The target is an anti-sigma factor antagonist from Umezawaea.

Target sequence: MRTVPGQDFDAERPRLRVHHRVQDGAVVVEAAGDVDMNTAADLEERLATALASDTPVVADLTGVTFLDSSGLSTLVRCHERGLRAGGSLRLVVATRAVSQPLRLTALDGLLDVYPTLEAALAA

Starting nanobody, numbered sequentially along the chain: EVQLQESGGGLVQAGGSLRLSCAASGRTSRIYKMGWFRQAPGKEREFVAEIVLVLGITYYADSVKGRFTISRDNAKNTVYLQMNSLKPEDTAVYYCAAYELKSRRPDYWGQGTQVTVSS

All structures and binding effects here are computed, and would need experiments to confirm them.

Once Leu101Ser is introduced in CDR3, the predicted interaction with the target strengthens greatly. The leucine rests against target Gly109 and Leu110, whereas the serine only grazes Gly109. Elsewhere, binder Lys102 gives up its contact with target Leu110 and its salt bridge to Asp112. In exchange, binder Arg30 in CDR1 hydrogen-bonds to the backbone of target Arg103, lies against Ala106 and forms a salt bridge with Asp108. The smaller side chain probably lets the nanobody settle where Arg30 can reach these partners. This variant becomes the parent sequence, the best design so far and the base for further substitutions.

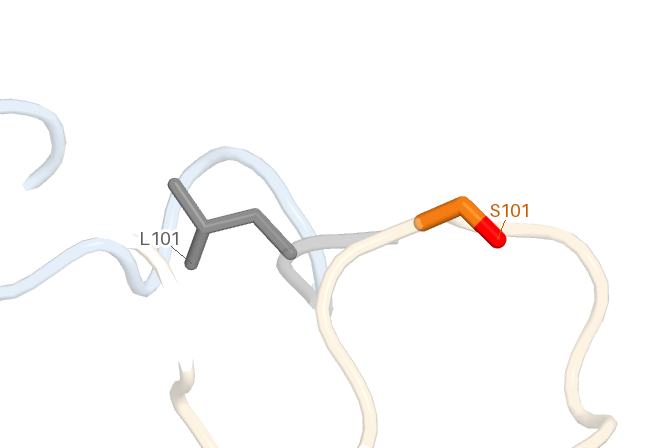
Leu101Ser, with the old binder laid onto the new pose, the old side chain gray and the new one orange; target residues, blue in close-ups, are too distant to appear here. In every panel, a dashed line is a polar contact in that particular model; the text follows the consensus of the predictions, so the two can differ.

For Glu100Asp, next door in CDR3, predicted affinity is essentially unaltered. The glutamate only brushes target Gly109, and the shorter aspartate keeps the charge but has no lasting contact. Binder Lys102 gains a hydrogen bond to the backbone of target Asp108, with no evident benefit. The parent sequence stays as it is.

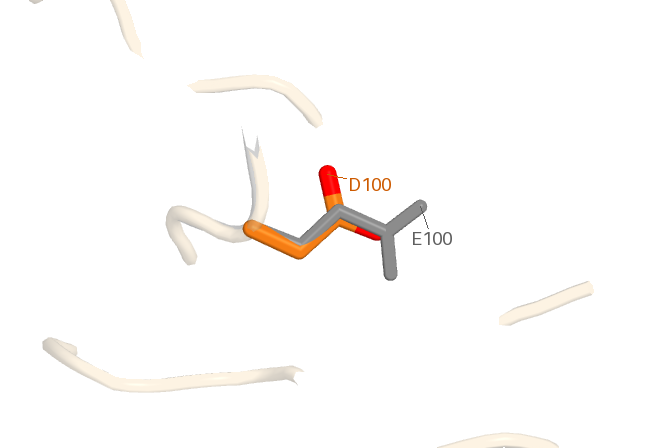
Glu100Asp, with no target residue near enough to draw.

The next step is Val52Ile + Glu100Asn, and modelled affinity improves. In CDR2, Val52 only just reaches target Val76 and Leu107, while isoleucine, one carbon larger, sits snugly against Val76. Asn100 loses the glutamate's faint contact with target Gly109. Better hydrophobic packing at position 52 is a plausible explanation, though neither substitution is tested alone. Both enter the parent sequence.

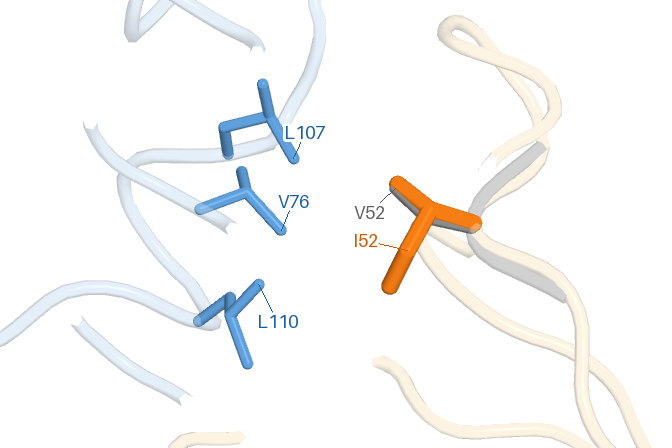
Val52Ile with target Val76, Leu107 and Leu110.

The binder bearing Leu55Met, in CDR2, is predicted to underperform the parent sequence by a wide margin. Leucine nestles against target Leu72, Ser73, Val76 and Leu107, a largely hydrophobic helical surface. Methionine keeps Leu72 and Ser73 but lets go of Val76 and Leu107. Both side chains are nonpolar, so leucine's branched shape seems to matter here, and it stays.

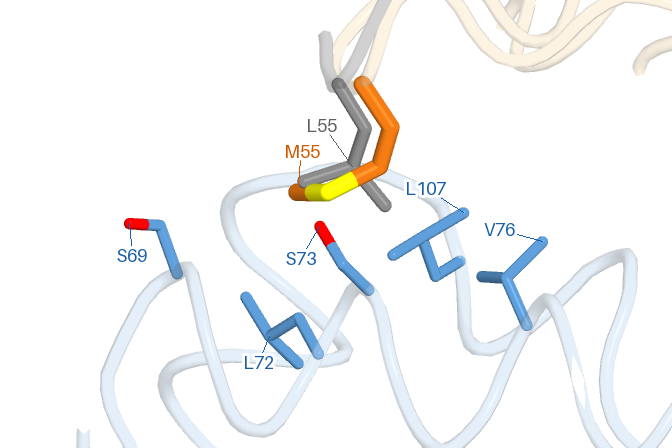
Leu55Met with target Ser69, Leu72, Ser73, Val76 and Leu107.

As far as predicted binding goes, Ser29Asn in CDR1 is neutral. Either side chain merely skims target Ala106, as might be expected at the rim of an interface. A close approach between the negative charges of binder Glu50 and target Glu80 disappears, but brings no clear gain. The substitution is not carried forward.

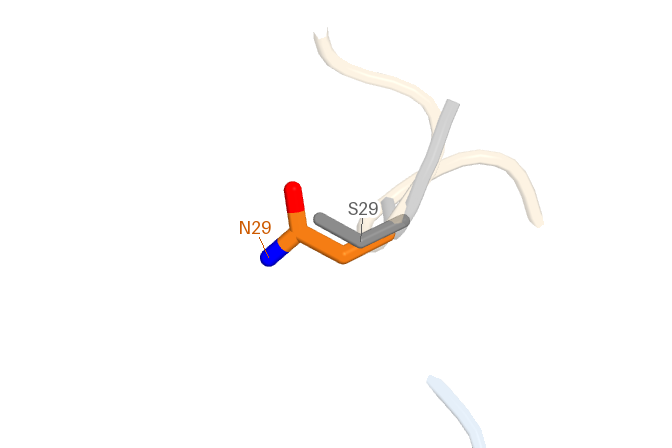
Ser29Asn, with no target residue close enough to show.

The computed effect of Arg30Gly is a large drop in target engagement. Glycine has no side chain to replace the arginine's hydrogen bond to the target Arg103 backbone, its packing against Ala106 or its salt bridge to Asp108, and it may also loosen CDR1. The variant cannot be placed reliably on the target, so its contacts are unknown. Arg30 is retained.

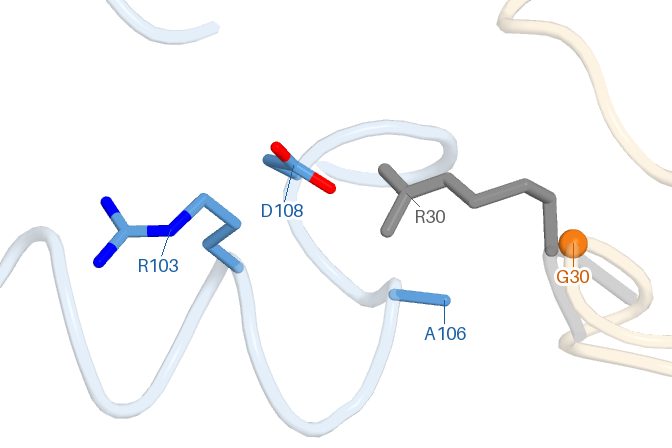
Arg30Gly with target Arg103, Ala106 and Asp108.

Once Ser101Leu restores the starting residue in CDR3, the modelled interaction weakens sharply. Leucine again lies against target Gly109 and Leu110, and other contacts appear: binder Tyr32 hydrogen-bonds to target Glu80, binder Glu50 forms a salt bridge with target Arg84, and binder Ile57 meets target Arg77. However, binder Arg30 loses its hold on target Arg103, Ala106 and Asp108. This mirrors the first step and suggests that the arginine's interactions are worth more than everything gained. Ser101 remains.

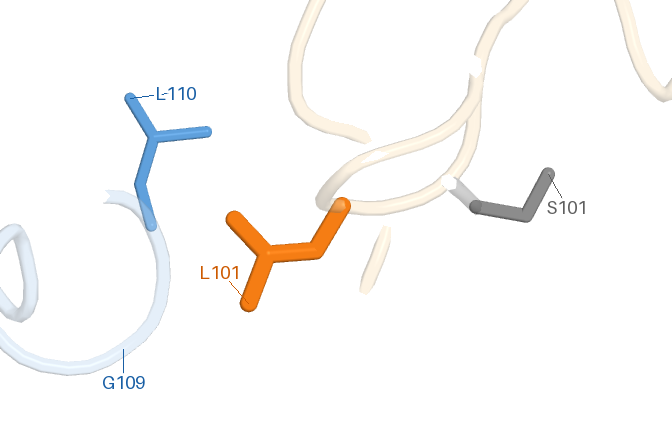
Ser101Leu, with the old binder laid onto the new pose, beside target Gly109 and Leu110.

For Tyr32Trp + Val54Ile, predicted affinity is severely compromised. In the parent sequence, Tyr32 of CDR1 covers target Ala106, Gly109 and Leu110, while Val54 of CDR2 leans on target Thr105 and Leu107. Both substitutions add bulk where the proteins already meet, so crowding is possible. With no dependable pose for the variant, and both changes made together, the cause stays open. Neither is kept.

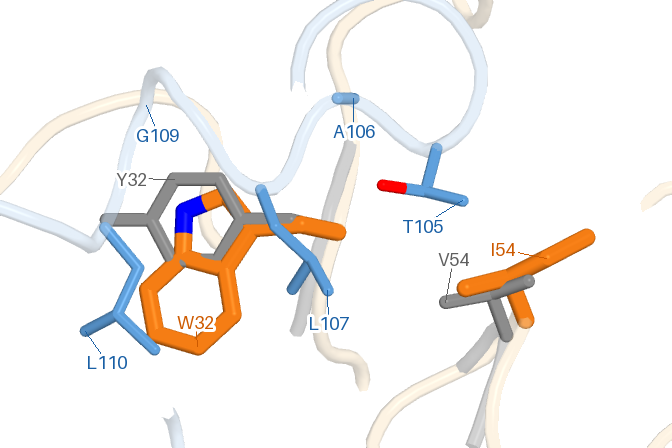
Tyr32Trp + Val54Ile with target Thr105, Ala106, Leu107, Gly109 and Leu110.

Next comes Val54Ala, and computed affinity improves. Alanine keeps the valine's contact with target Thr105 and drops the one with Leu107. Losing a contact does not itself explain a gain, but the space may be tight enough that a methyl group fits more comfortably than a branched side chain. Ala54 joins the parent sequence.

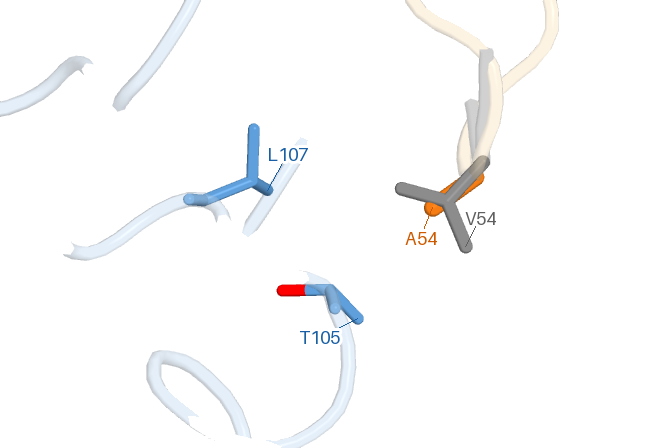
Val54Ala with target Thr105 and Leu107.

The binder carrying Tyr32Leu falls far short of the parent sequence in predicted binding. Leucine touches the same target residues as tyrosine: Ala106, Gly109 and Leu110. The differences lie elsewhere. Binder Lys33 gains a salt bridge to target Glu80 and binder Lys102 reaches target Leu110, while binder Arg30 loses its salt bridge to target Asp108 and binder Leu55 parts from target Ser69. The flat aromatic ring may hold the nanobody at an angle that suits Arg30 and Leu55. Tyrosine stays.

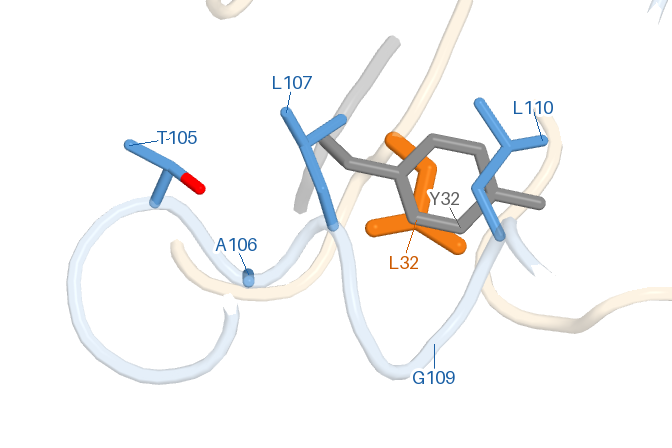
Tyr32Leu with target Thr105, Ala106, Leu107, Gly109 and Leu110.

In terms of modelled binding, Arg30Met is highly detrimental. Methionine is long and flexible, but it lacks the charged guanidinium group that lets arginine pair with target Asp108 and donate a hydrogen bond to the Arg103 backbone. Only a glancing contact with target Ala106 survives. Together with the glycine result, this suggests that the position needs arginine's polar tip as well as its reach. The parent sequence is unchanged.

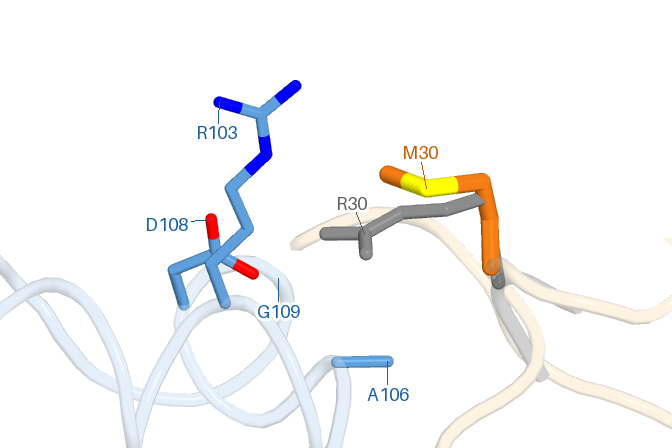
Arg30Met with target Arg103, Ala106, Asp108 and Gly109.

The expected effect of Ser101Leu, now tried with Ala54 in place, is much weaker target engagement. Serine makes only light contact with target Gly109, and this time the leucine variant yields no trustworthy pose to inspect. The result agrees with the earlier comparisons, in which leucine seems to keep binder Arg30 from its partners. Serine is kept again.

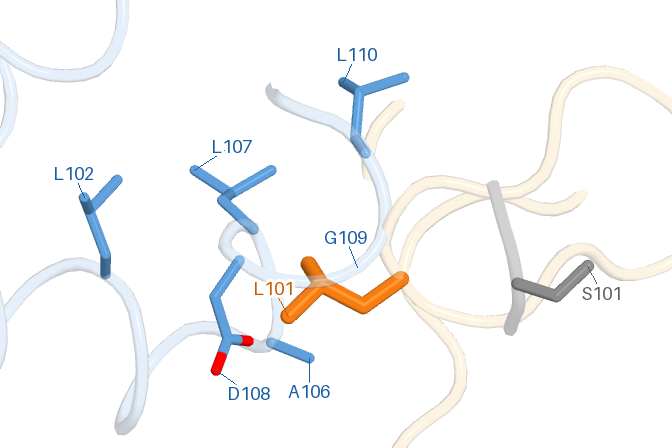
Ser101Leu, with the variant laid onto the earlier design's pose, near target Leu102 and Ala106 through Leu110.

Once Lys102Ser is made in CDR3, the predicted interaction becomes far weaker. The lysine lies along target Gly109, shares a backbone-to-backbone hydrogen bond with it, and also hydrogen-bonds to the backbone of target Leu111. Serine retains just a slight touch on Gly109. It is probably too short to reach Leu111, and the loss of the main-chain bond suggests that lysine's side chain helps hold the loop in position. Lys102 stays.

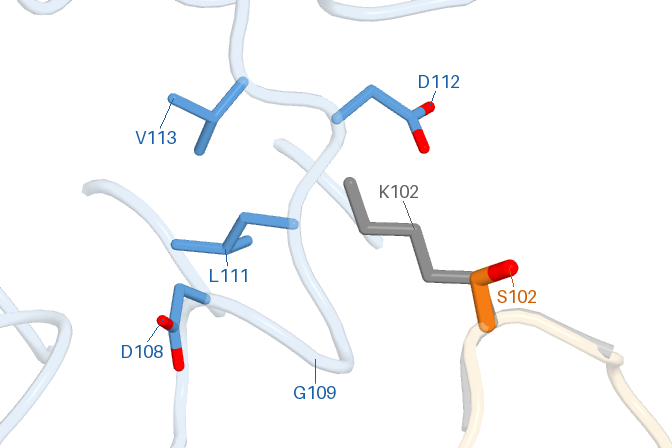
Lys102Ser with target Asp108, Gly109, Leu111, Asp112 and Val113.

For Tyr32Leu + Ser101Asp, computed affinity is heavily compromised. The pair removes the aromatic ring from target Ala106, Gly109 and Leu110, and puts a negative charge where serine grazes Gly109. How this variant would sit on the target is uncertain. Tyr32Leu alone already causes a large predicted loss, so little can be concluded about the aspartate. Both are set aside.

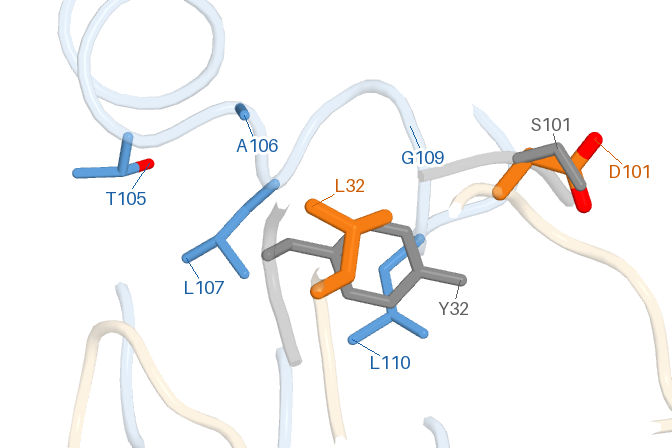
Tyr32Leu + Ser101Asp with target Thr105, Ala106, Leu107, Gly109 and Leu110.

The following step is Ile57Val in CDR2, and predicted affinity worsens greatly. Isoleucine presses against target Ser73 and Val76, on neighbouring turns of a helix. Valine, one carbon smaller, loses Val76 and hardly reaches Ser73. That extra carbon appears to be what closes the gap to the helix, so even a conservative substitution can be costly. The parent sequence keeps Ile57.

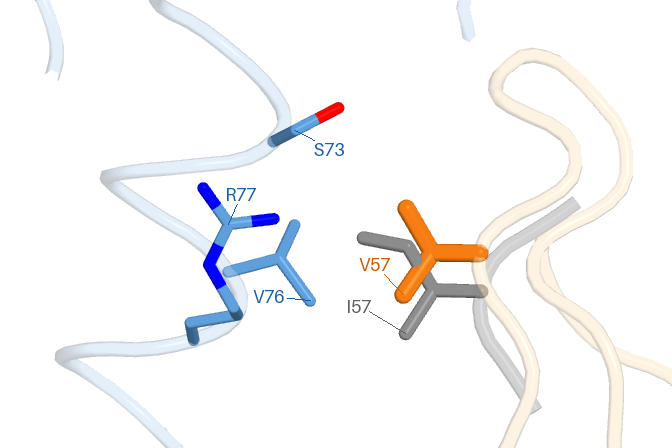
Ile57Val with target Ser73, Val76 and Arg77.

The binder bearing Leu55Val + Lys102Pro is predicted to bind much less well than the parent sequence. Leu55 spans target Ser69, Leu72, Ser73, Val76 and Leu107, a patch that valine is probably too short to cover. Proline has neither a backbone NH nor a side-chain amine, making it an unlikely stand-in for the lysine that hydrogen-bonds to target Gly109 and Leu111. No reliable pose emerges to check either idea, and neither substitution is adopted.

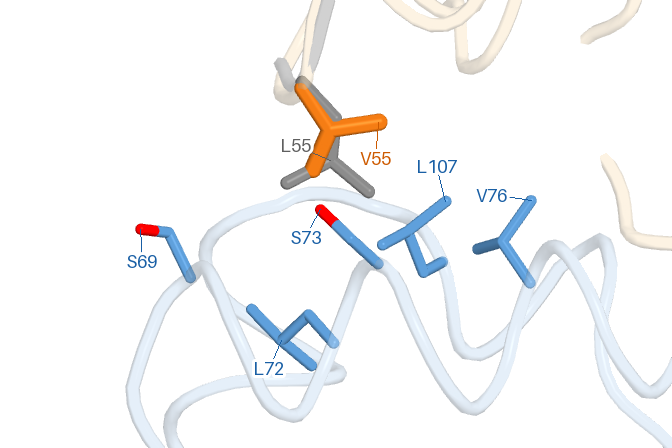
Leu55Val, with the variant laid onto the earlier design's pose, beside target Ser69, Leu72, Ser73, Val76 and Leu107.

As far as computed binding goes, Leu55Thr + Lys102Asn is strongly detrimental. Threonine brings a shorter, more polar side chain to the patch around target Leu72, Val76 and Leu107. Asparagine can form hydrogen bonds, but may lack lysine's reach toward the backbone of target Leu111. The variant's placement is too uncertain to read contacts from, and the loss cannot be assigned to either substitution. The parent sequence stands.

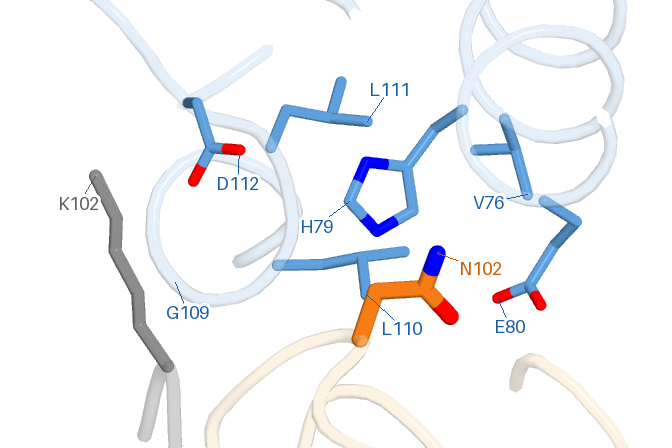
Lys102Asn, with the variant laid onto the earlier design's pose, near target Val76, His79, Glu80 and Gly109 through Asp112.

The best design overall carries Val52Ile + Val54Ala + Glu100Asn + Leu101Ser. It is predicted to bind far better than the starting nanobody, and its interface is modelled with confidence.

Final sequence: EVQLQESGGGLVQAGGSLRLSCAASGRTSRIYKMGWFRQAPGKEREFVAEIILALGITYYADSVKGRFTISRDNAKNTVYLQMNSLKPEDTAVYYCAAYNSKSRRPDYWGQGTQVTVSS

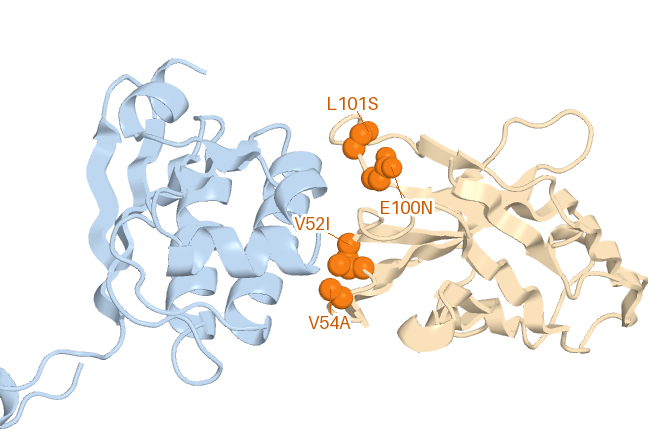
The whole final complex, with the target pale blue, the binder pale orange and the side chains that differ from the start as orange spheres.

Against this target, the predictions favor closely fitted hydrophobic side chains in CDR2. Binder Leu55 covers the patch around target Leu72, Val76 and Leu107, and binder Ile57 reaches target Ser73 and Val76. Binder Ile52 also meets Val76, although its benefit is seen only together with Asn100. At binder position 54, beside target Thr105, a small alanine is preferred to valine.

Along the target's stretch from Arg103 to Leu111, the predictions favor long, positively charged hydrogen-bond donors and an aromatic ring. Binder Arg30 engages target Asp108 and the Arg103 backbone, binder Lys102 holds the backbone of target Gly109 and Leu111, and binder Tyr32 lies over target Ala106, Gly109 and Leu110. A small serine at binder position 101 appears to make room for this arrangement. Binder Tyr59 and Arg104 touch target Glu80 and Leu83 respectively but are untested, while binder positions 29 and 100 tolerate the polar substitutions tried.

The changes to avoid in the binder, by these predictions, are leucine at 101 or 32, losing the long charged side chain at 30 or 102, reshaping Leu55 and shortening Ile57. New contacts elsewhere look like a poor trade whenever they cost binder Arg30 its salt bridge to target Asp108.